The starting design is a nanobody that sits across a loop and nearby helices of its target, a bacterial DUF6922 domain-containing protein.

Target: MAILIKKIGGREYAYLAYRQGKKVVHKYLGPASNPQVMQKMRETAEGKEVPDKFLSLFWDTAPSSIDLKTNSRYVIERVLEIGGLDAVQWLQRIYPTKIIIEICNTSRKISHKSKNFWRIWFGYTY

Starting nanobody: QVQLQESGGGSVQAGGSLKLSCAASGRTISTFPIGWFRQAPGQDREFVATILANGITRYADSVKGRFTISRDNAKNTGYLQMNSLKPEDTAVYYCAAREGPYGGRYLGPAYWGQGTQVTVSS

Backbone model:
């Protein structure tokens, strides 16, 4: 899925582009000047992409191959192991904290040092 | 096993250039992402640049426009061309490669070189 902007008569119009079978379908979202359409475009981007300032945590992966919904465990594990506080706060904006804690507690990919640090941050007893 | 060895470090005046090499032995790394990192005394290791197997590159903002990462798969080697060097670039530079599926989500081990010193004097 992707956001498309079409410029017609000096105005911009937003569409959602996605595949349906072998064809690409465009669903009209509204004028890009509409604040509700702008917010939907921002929410779509925020929910789909790693912010630029955190891309170094994923230096070994193409950014386009990271799906924040289907690869959520991978993203959470990487951030908990090598990310800082700002990256974990970003995780909490896009994933339920309960899921982050569950992964922190159960993952074999997160060192005991990192688990202990984040236990204090999330305010839970082990 | 993969062993990575950096070379090309040294001392240079501000504004100068250096080219670092990261030679791999043991196995071919042509399908592995290659990254460069640096660490100044008393600081955490900092990301510098990466090149993926498919040729996509990314750079830290502090080096963008001055540094160029490349690779030569026939020589099993990565490179970091560093131009317009500043005293702030002084650090030990490390190369890394991560074994795992091409373009995939990696949780496997990363291999690290031993580092090469770069010193930029004003």
């Amino acid at each position: 899925m992707a956001i498309l902007i079409k410029k017609i008569g000096g105005r911009e119009y937003a569409y959602l582009a996605y595949r349906q079978g072998k064809k690409v379908v465009h669903k009209y979202l509204g004028p890009a000047s509409n604040p509700q359409v702008m917010q939907k475009m921002r929410e779509t981007a925020e929910g789909k992409e790693v912010p630029d300032k955190f891309l170094s945590l994923f230096w070994d992966t193409a950014p386009s191959s990271i799906d924040l919904k289907t690869n959520s465990r991978y993203v959470i594990e990487r951030v908990l192991e090598i990310g800082g506080l700002d990256a974990v706060q970003w995780l909490q904006r896009i994933y339920p904290t309960k899921i982050i804690i569950e992964i922190c507690n159960t993952s074999r990919k997160i060192s005991h040092k990192s688990k202990n640090f984040w236990r204090i941050w999330f305010g839970y007893t082990y | 096993q993969v062993q990575l060895q950096e070379s090309g470090g040294g001392s240079v005046q501000a504004g100068g250039s250096l080219k670092l090499s990261c030679a791999a032995s043991g196995r071919t790394i042509s399908t592995f992402p290659i990254g460069w990192f640096r660490q100044a005394p008393g600081q955490d290791r900092e990301f510098v640049a990466t090149i993926l197997a498919n040729g996509i590159t990314r750079y830290a903002d502090s080096v963008k426009g001055r540094f160029t990462i490349s690779r030569d798969n026939a020589k099993n080697t990565g490179y970091l061309q560093m131009n317009s060097l500043k005293p702030e670039d002084t650090a030990v530079y490390y190369c890394a490669a991560r074994e795992g599926p091409y373009g995939g989500r990696y949780l496997g081990p990363a291999y690290w070189g031993q580092g090469t010193q770069v010193t930029v004097s004003s």

All structures and binding effects here are computed, not observed. Numbering is sequential along each chain, with no antibody scheme.

Binder residues F37, F47, T50, A96 and R98 surround target W59. Binder R58 hydrogen-bonds to the neighbouring target backbone, while CDR3 reaches target N71, Y74, R78 and K109. This nanobody is our first working design, the reference until something improves on it.

## Design 1

Problem: Are R to K at position 58, A to S at 97 and Y to W at 106 expected to increase affinity?

Solution: No; a decrease is expected. Binder R58 hydrogen-bonds to the backbone of target L55, F58 and T61, A97 grazes target W59, and Y106 touches target D60 and R78. The variant cannot be placed reliably. Lysine may fail to reproduce arginine's bonding, but no substitution is isolated.

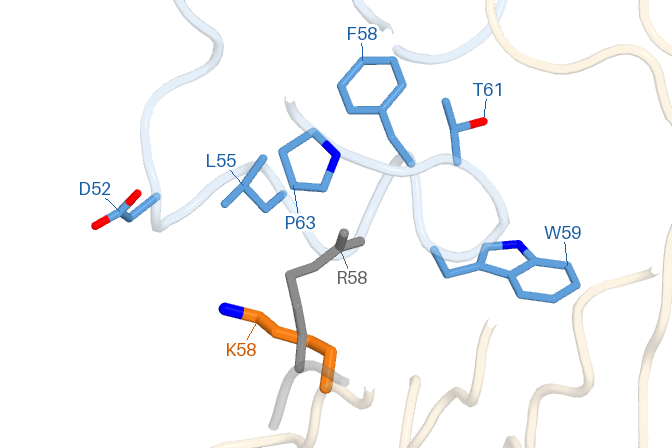
R to K at 58 near target L55, F58 and T61, with the old side chain gray, the new orange and target residues blue. Here and below, any dashes link polar atoms that lie close in one sampled model; the discussion ignores those that don't recur across predictions.

## Design 2

Problem: Evaluate T to R at position 50: better binder, worse binder, or equivalent?

Solution: A worse binder, by prediction. T50 rests against target W59 and hydrogen-bonds to its backbone. Arginine is probably too long here, though its placement is uncertain.

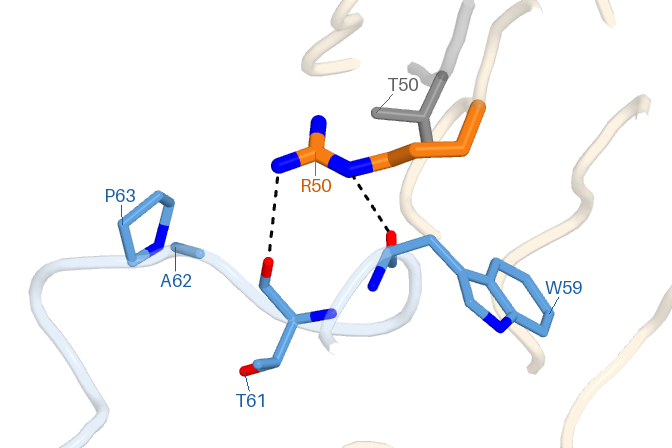
T to R at 50, with target W59, T61, A62 and P63.

## Design 3

Problem: With I to F at position 34, is binding worse than in the working design?

Solution: Yes, it is predicted to be worse. I34 only brushes target W59 and the variant has no dependable pose, so contacts do not explain the loss.

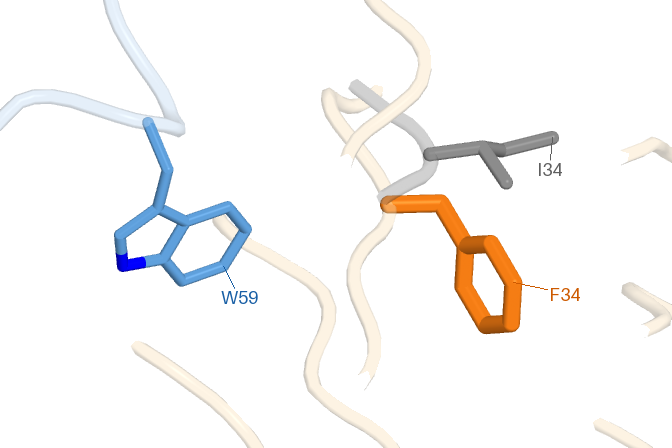
I to F at 34, with target W59.

## Design 4

Problem: Does the binder lose affinity with L to A at position 52, Y to T at 106 and L to I at 107?

Solution: Yes, computed affinity falls. L52 lies along target D60, T61 and A62, Y106 meets target D60 and R78, and L107 meets target Y74 and K109. Smaller or reshaped side chains may cover less of this surface, but the new arrangement is unresolved.

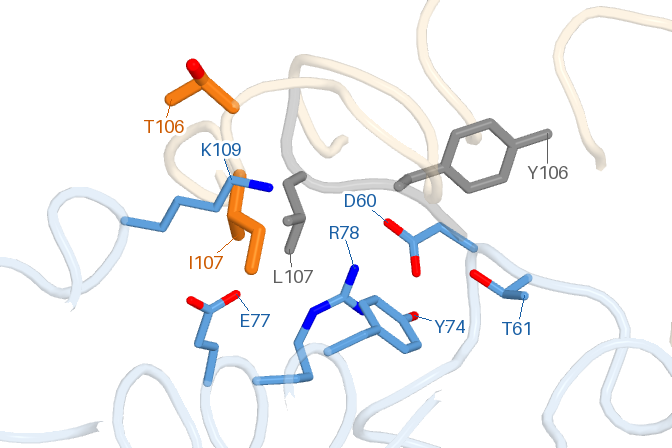
L to I at 107 and Y to T at 106, with target D60, Y74, R78 and K109.

## Design 5

Problem: How do A to V at position 96, R to D at 98 and G to I at 103 affect predicted binding?

Solution: Positively. V96 keeps alanine's contact with target W59 and offers more nonpolar surface. Position 98 trades a salt bridge with target D60 for one with target R78, and its like-charged neighbour becomes D60 instead of R78. G103 skims target S65, whereas I103 has no lasting contact.

Elsewhere, binder P33 gains contact with target W59, R105 lets go of target S65 and Y74, and Y106 loses its backbone hydrogen bond to target R78. This comparison cannot apportion credit. All three substitutions enter the working design.

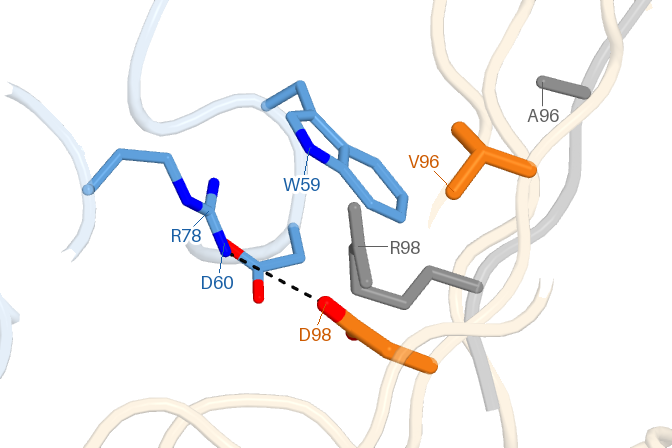
R to D at 98 and A to V at 96, with target W59, D60 and R78.

## Design 6

Problem: Would a variant with I to F at position 34 and R to L at 58 bind less well than the working design?

Solution: Yes, far less well in the model, with no trustworthy pose. Leucine's side chain cannot make R58's hydrogen bonds to the target backbone. F34, replacing a faint contact with target W59, is unfavorable alone in Design 3 and may contribute.

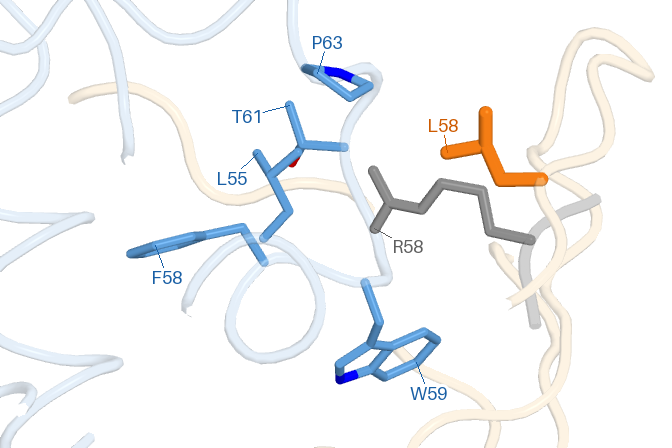
R to L at 58, with target L55, F58, T61 and P63.

## Design 7

Problem: Are P to V at position 33 and P to I at 109 expected to raise affinity?

Solution: No; a large decrease is expected. Binder P33 sits against target W59 and D60, and binder P109 just reaches target K109. Removing rigid prolines may loosen the binding loops, though no reliable pose confirms this.

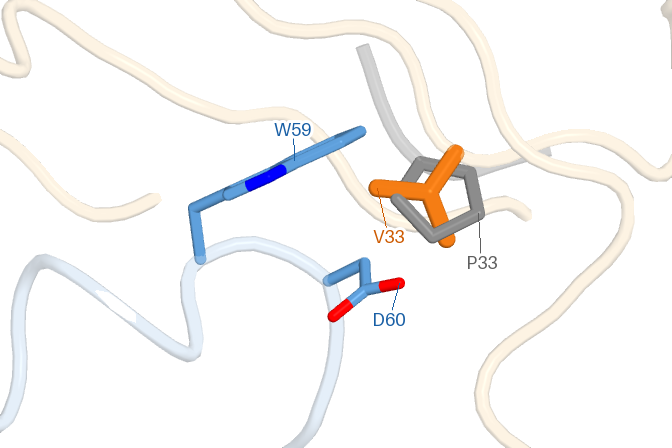
P to V at 33, with target W59 and D60.

## Design 8

Problem: Evaluate T to W at position 50, V to L at 96 and Y to R at 106: better, worse, or equivalent?

Solution: Predicted to be much worse. T50 and V96 both touch target W59, while Y106 now has no stable partner. The variant finds no convincing fit, perhaps because larger side chains crowd W59.

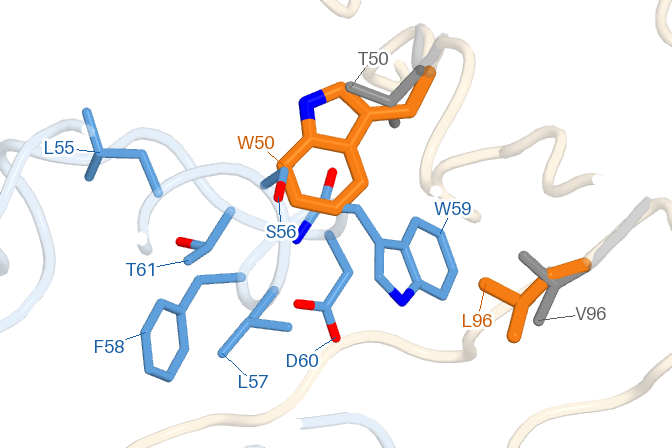
T to W at 50 and V to L at 96, overlaid on the earlier pose, with target L55 through T61.

## Design 9

Problem: With P to L at position 33 and R to N at 58, is binding worse than in the working design?

Solution: Yes, far worse by computation, and the pose is uncertain. Leucine may disturb proline's fit against target W59 and D60, and asparagine is probably too short to span the target backbone as R58 does.

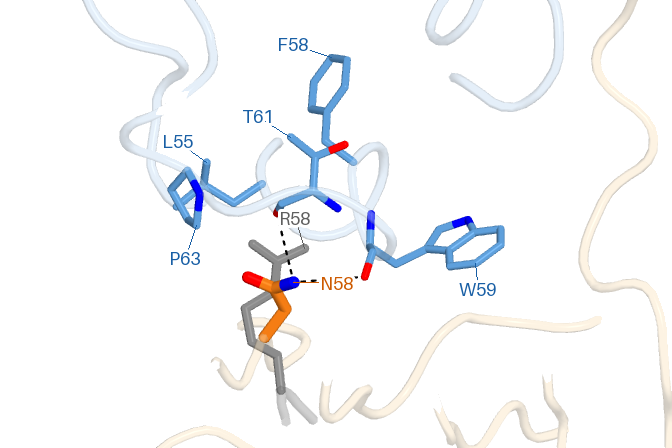
R to N at 58, with target L55, F58, T61 and P63.

## Design 10

Problem: Is affinity lost with R to K at position 58, D to W at 98 and L to Y at 107?

Solution: Yes, a large loss is predicted. The substitutions remove D98's salt bridge to target R78, alter the group bonding to the target backbone, and enlarge the residue touching target K109. Without a credible pose, their shares remain unknown.

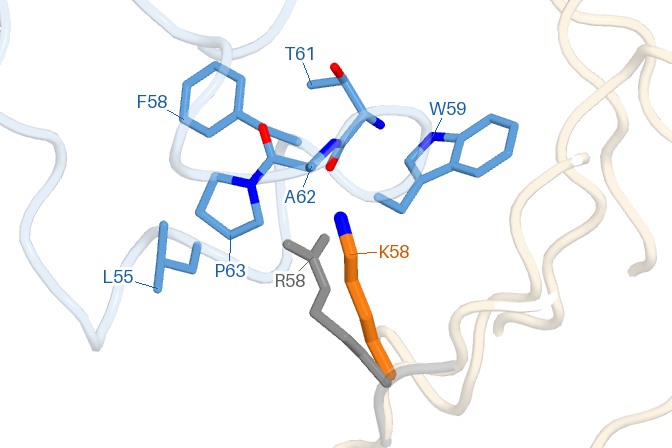
R to K at 58, overlaid on the earlier pose, with target L55, F58 and T61.

## Design 11

Problem: What is the effect of V to T at position 96 on binding?

Solution: Strongly negative in the prediction, with no settled pose. Threonine resembles valine in shape but replaces a methyl with a hydroxyl. The contact with target W59 therefore seems to need a nonpolar surface.

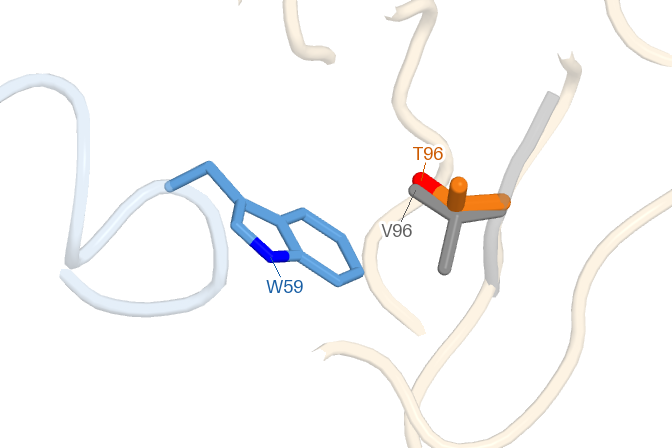
V to T at 96, overlaid on the earlier pose, with target W59.

## Design 12

Problem: Would G to L at position 35, R to F at 58 and R to I at 105 make the working design bind less well?

Solution: Yes, much weaker binding is expected. G35 lightly touches target W59, so leucine may intrude there, and phenylalanine cannot supply R58's hydrogen bonds. R105 has no persistent contact to lose. The variant's own contacts cannot be established.

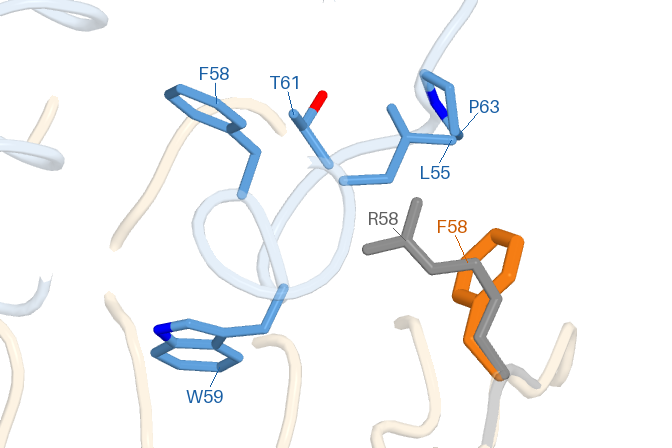
R to F at 58, overlaid on the earlier pose, with target L55, F58 and T61.

## Design 13

Problem: Is V to A at position 96 expected to increase affinity?

Solution: No; a decrease is expected. Both residues touch target W59, but valine presumably fills the space better. This reversal isolates a benefit from V96, which stays.

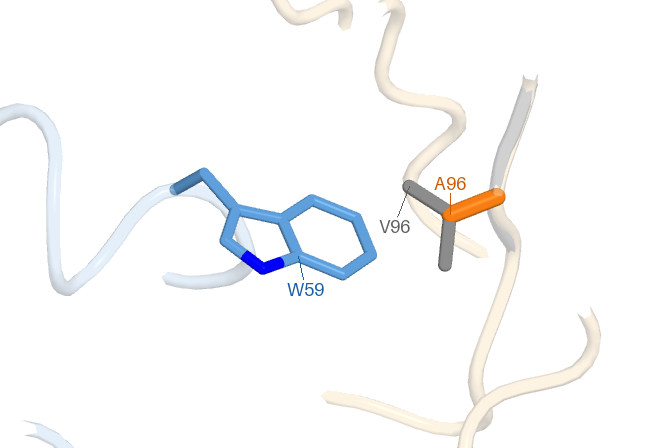
V to A at 96, with the old binder overlaid on the new pose beside target W59.

## Design 14

Problem: Evaluate A to M at position 110: better binder, worse binder, or equivalent?

Solution: A better binder, by prediction. A110 makes no consistent contact, whereas methionine reaches target W59, R78 and E81. Its flexible, nonpolar chain plausibly suits the tryptophan ring and the carbon stems of the charged residues. Binder R58 loses its hydrogen bond to target L55, apparently an affordable cost. M110 joins the working design.

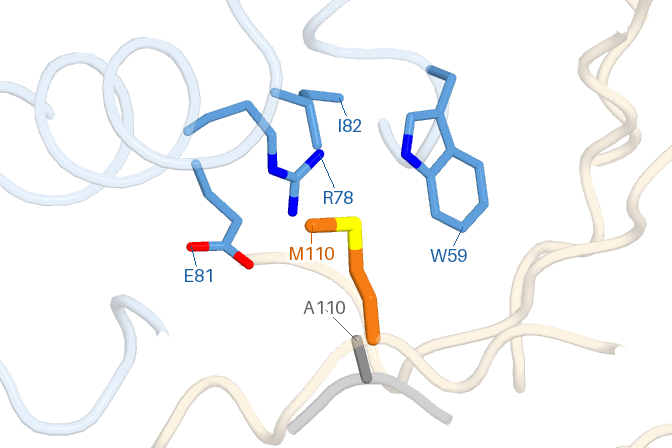
A to M at 110, with target W59, R78, E81 and I82.

## Design 15

Problem: With I to V at position 34 and P to L at 101, is binding worse than in the working design?

Solution: No, it is predicted to be better. Position 34 still only grazes target W59. P101 touches target T61 and Y74, while L101 keeps only Y74. Binder G104 gains a backbone hydrogen bond to target N71, and Y106 gains packing against target Y74 and a hydrogen bond to target R78. Binder L107 loses a backbone hydrogen bond to target K109.

Removing proline may let CDR3 settle differently, but neither substitution is tested alone. Both are kept.

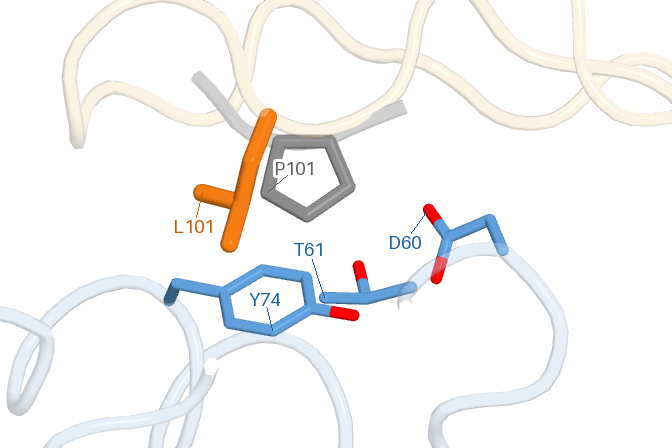
P to L at 101, with target D60, T61 and Y74.

## What this target wants

Design 15 is the best overall, predicted to bind far better than the start. It carries V34, V96, D98, L101, I103 and M110.

Final nanobody: QVQLQESGGGSVQAGGSLKLSCAASGRTISTFPVGWFRQAPGQDREFVATILANGITRYADSVKGRFTISRDNAKNTGYLQMNSLKPEDTAVYYCVADEGLYIGRYLGPMYWGQGTQVTVSS

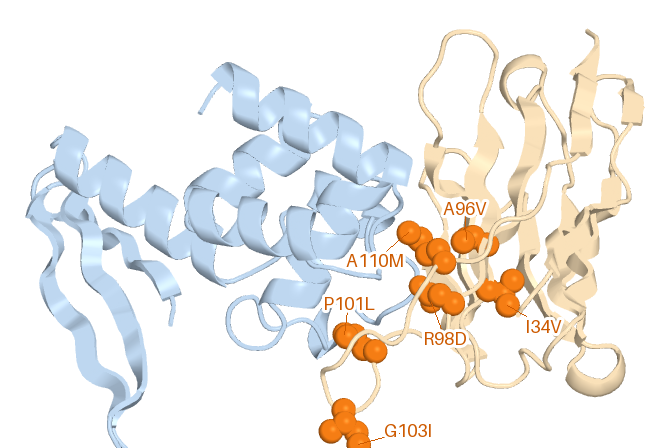
The final complex, with the target pale blue, the binder pale orange and side chains differing from the start as orange spheres.

The predictions favor a snug, largely nonpolar pocket for target W59: proline at binder position 33, aromatics at 37 and 47, a small hydrogen-bonding threonine at 50, valine at 96 and a long methionine at 110. Binder R58 grips the adjacent target backbone. In CDR3, acidic D98 pairs with target R78, while L101 and Y106 cover target Y74, although their individual benefits are not isolated.

The predictions disfavor alanine or threonine at 96, arginine at 50 and phenylalanine at 34. Every design replacing P33 or R58 also fares worse, always alongside other substitutions, so keeping both is the cautious choice.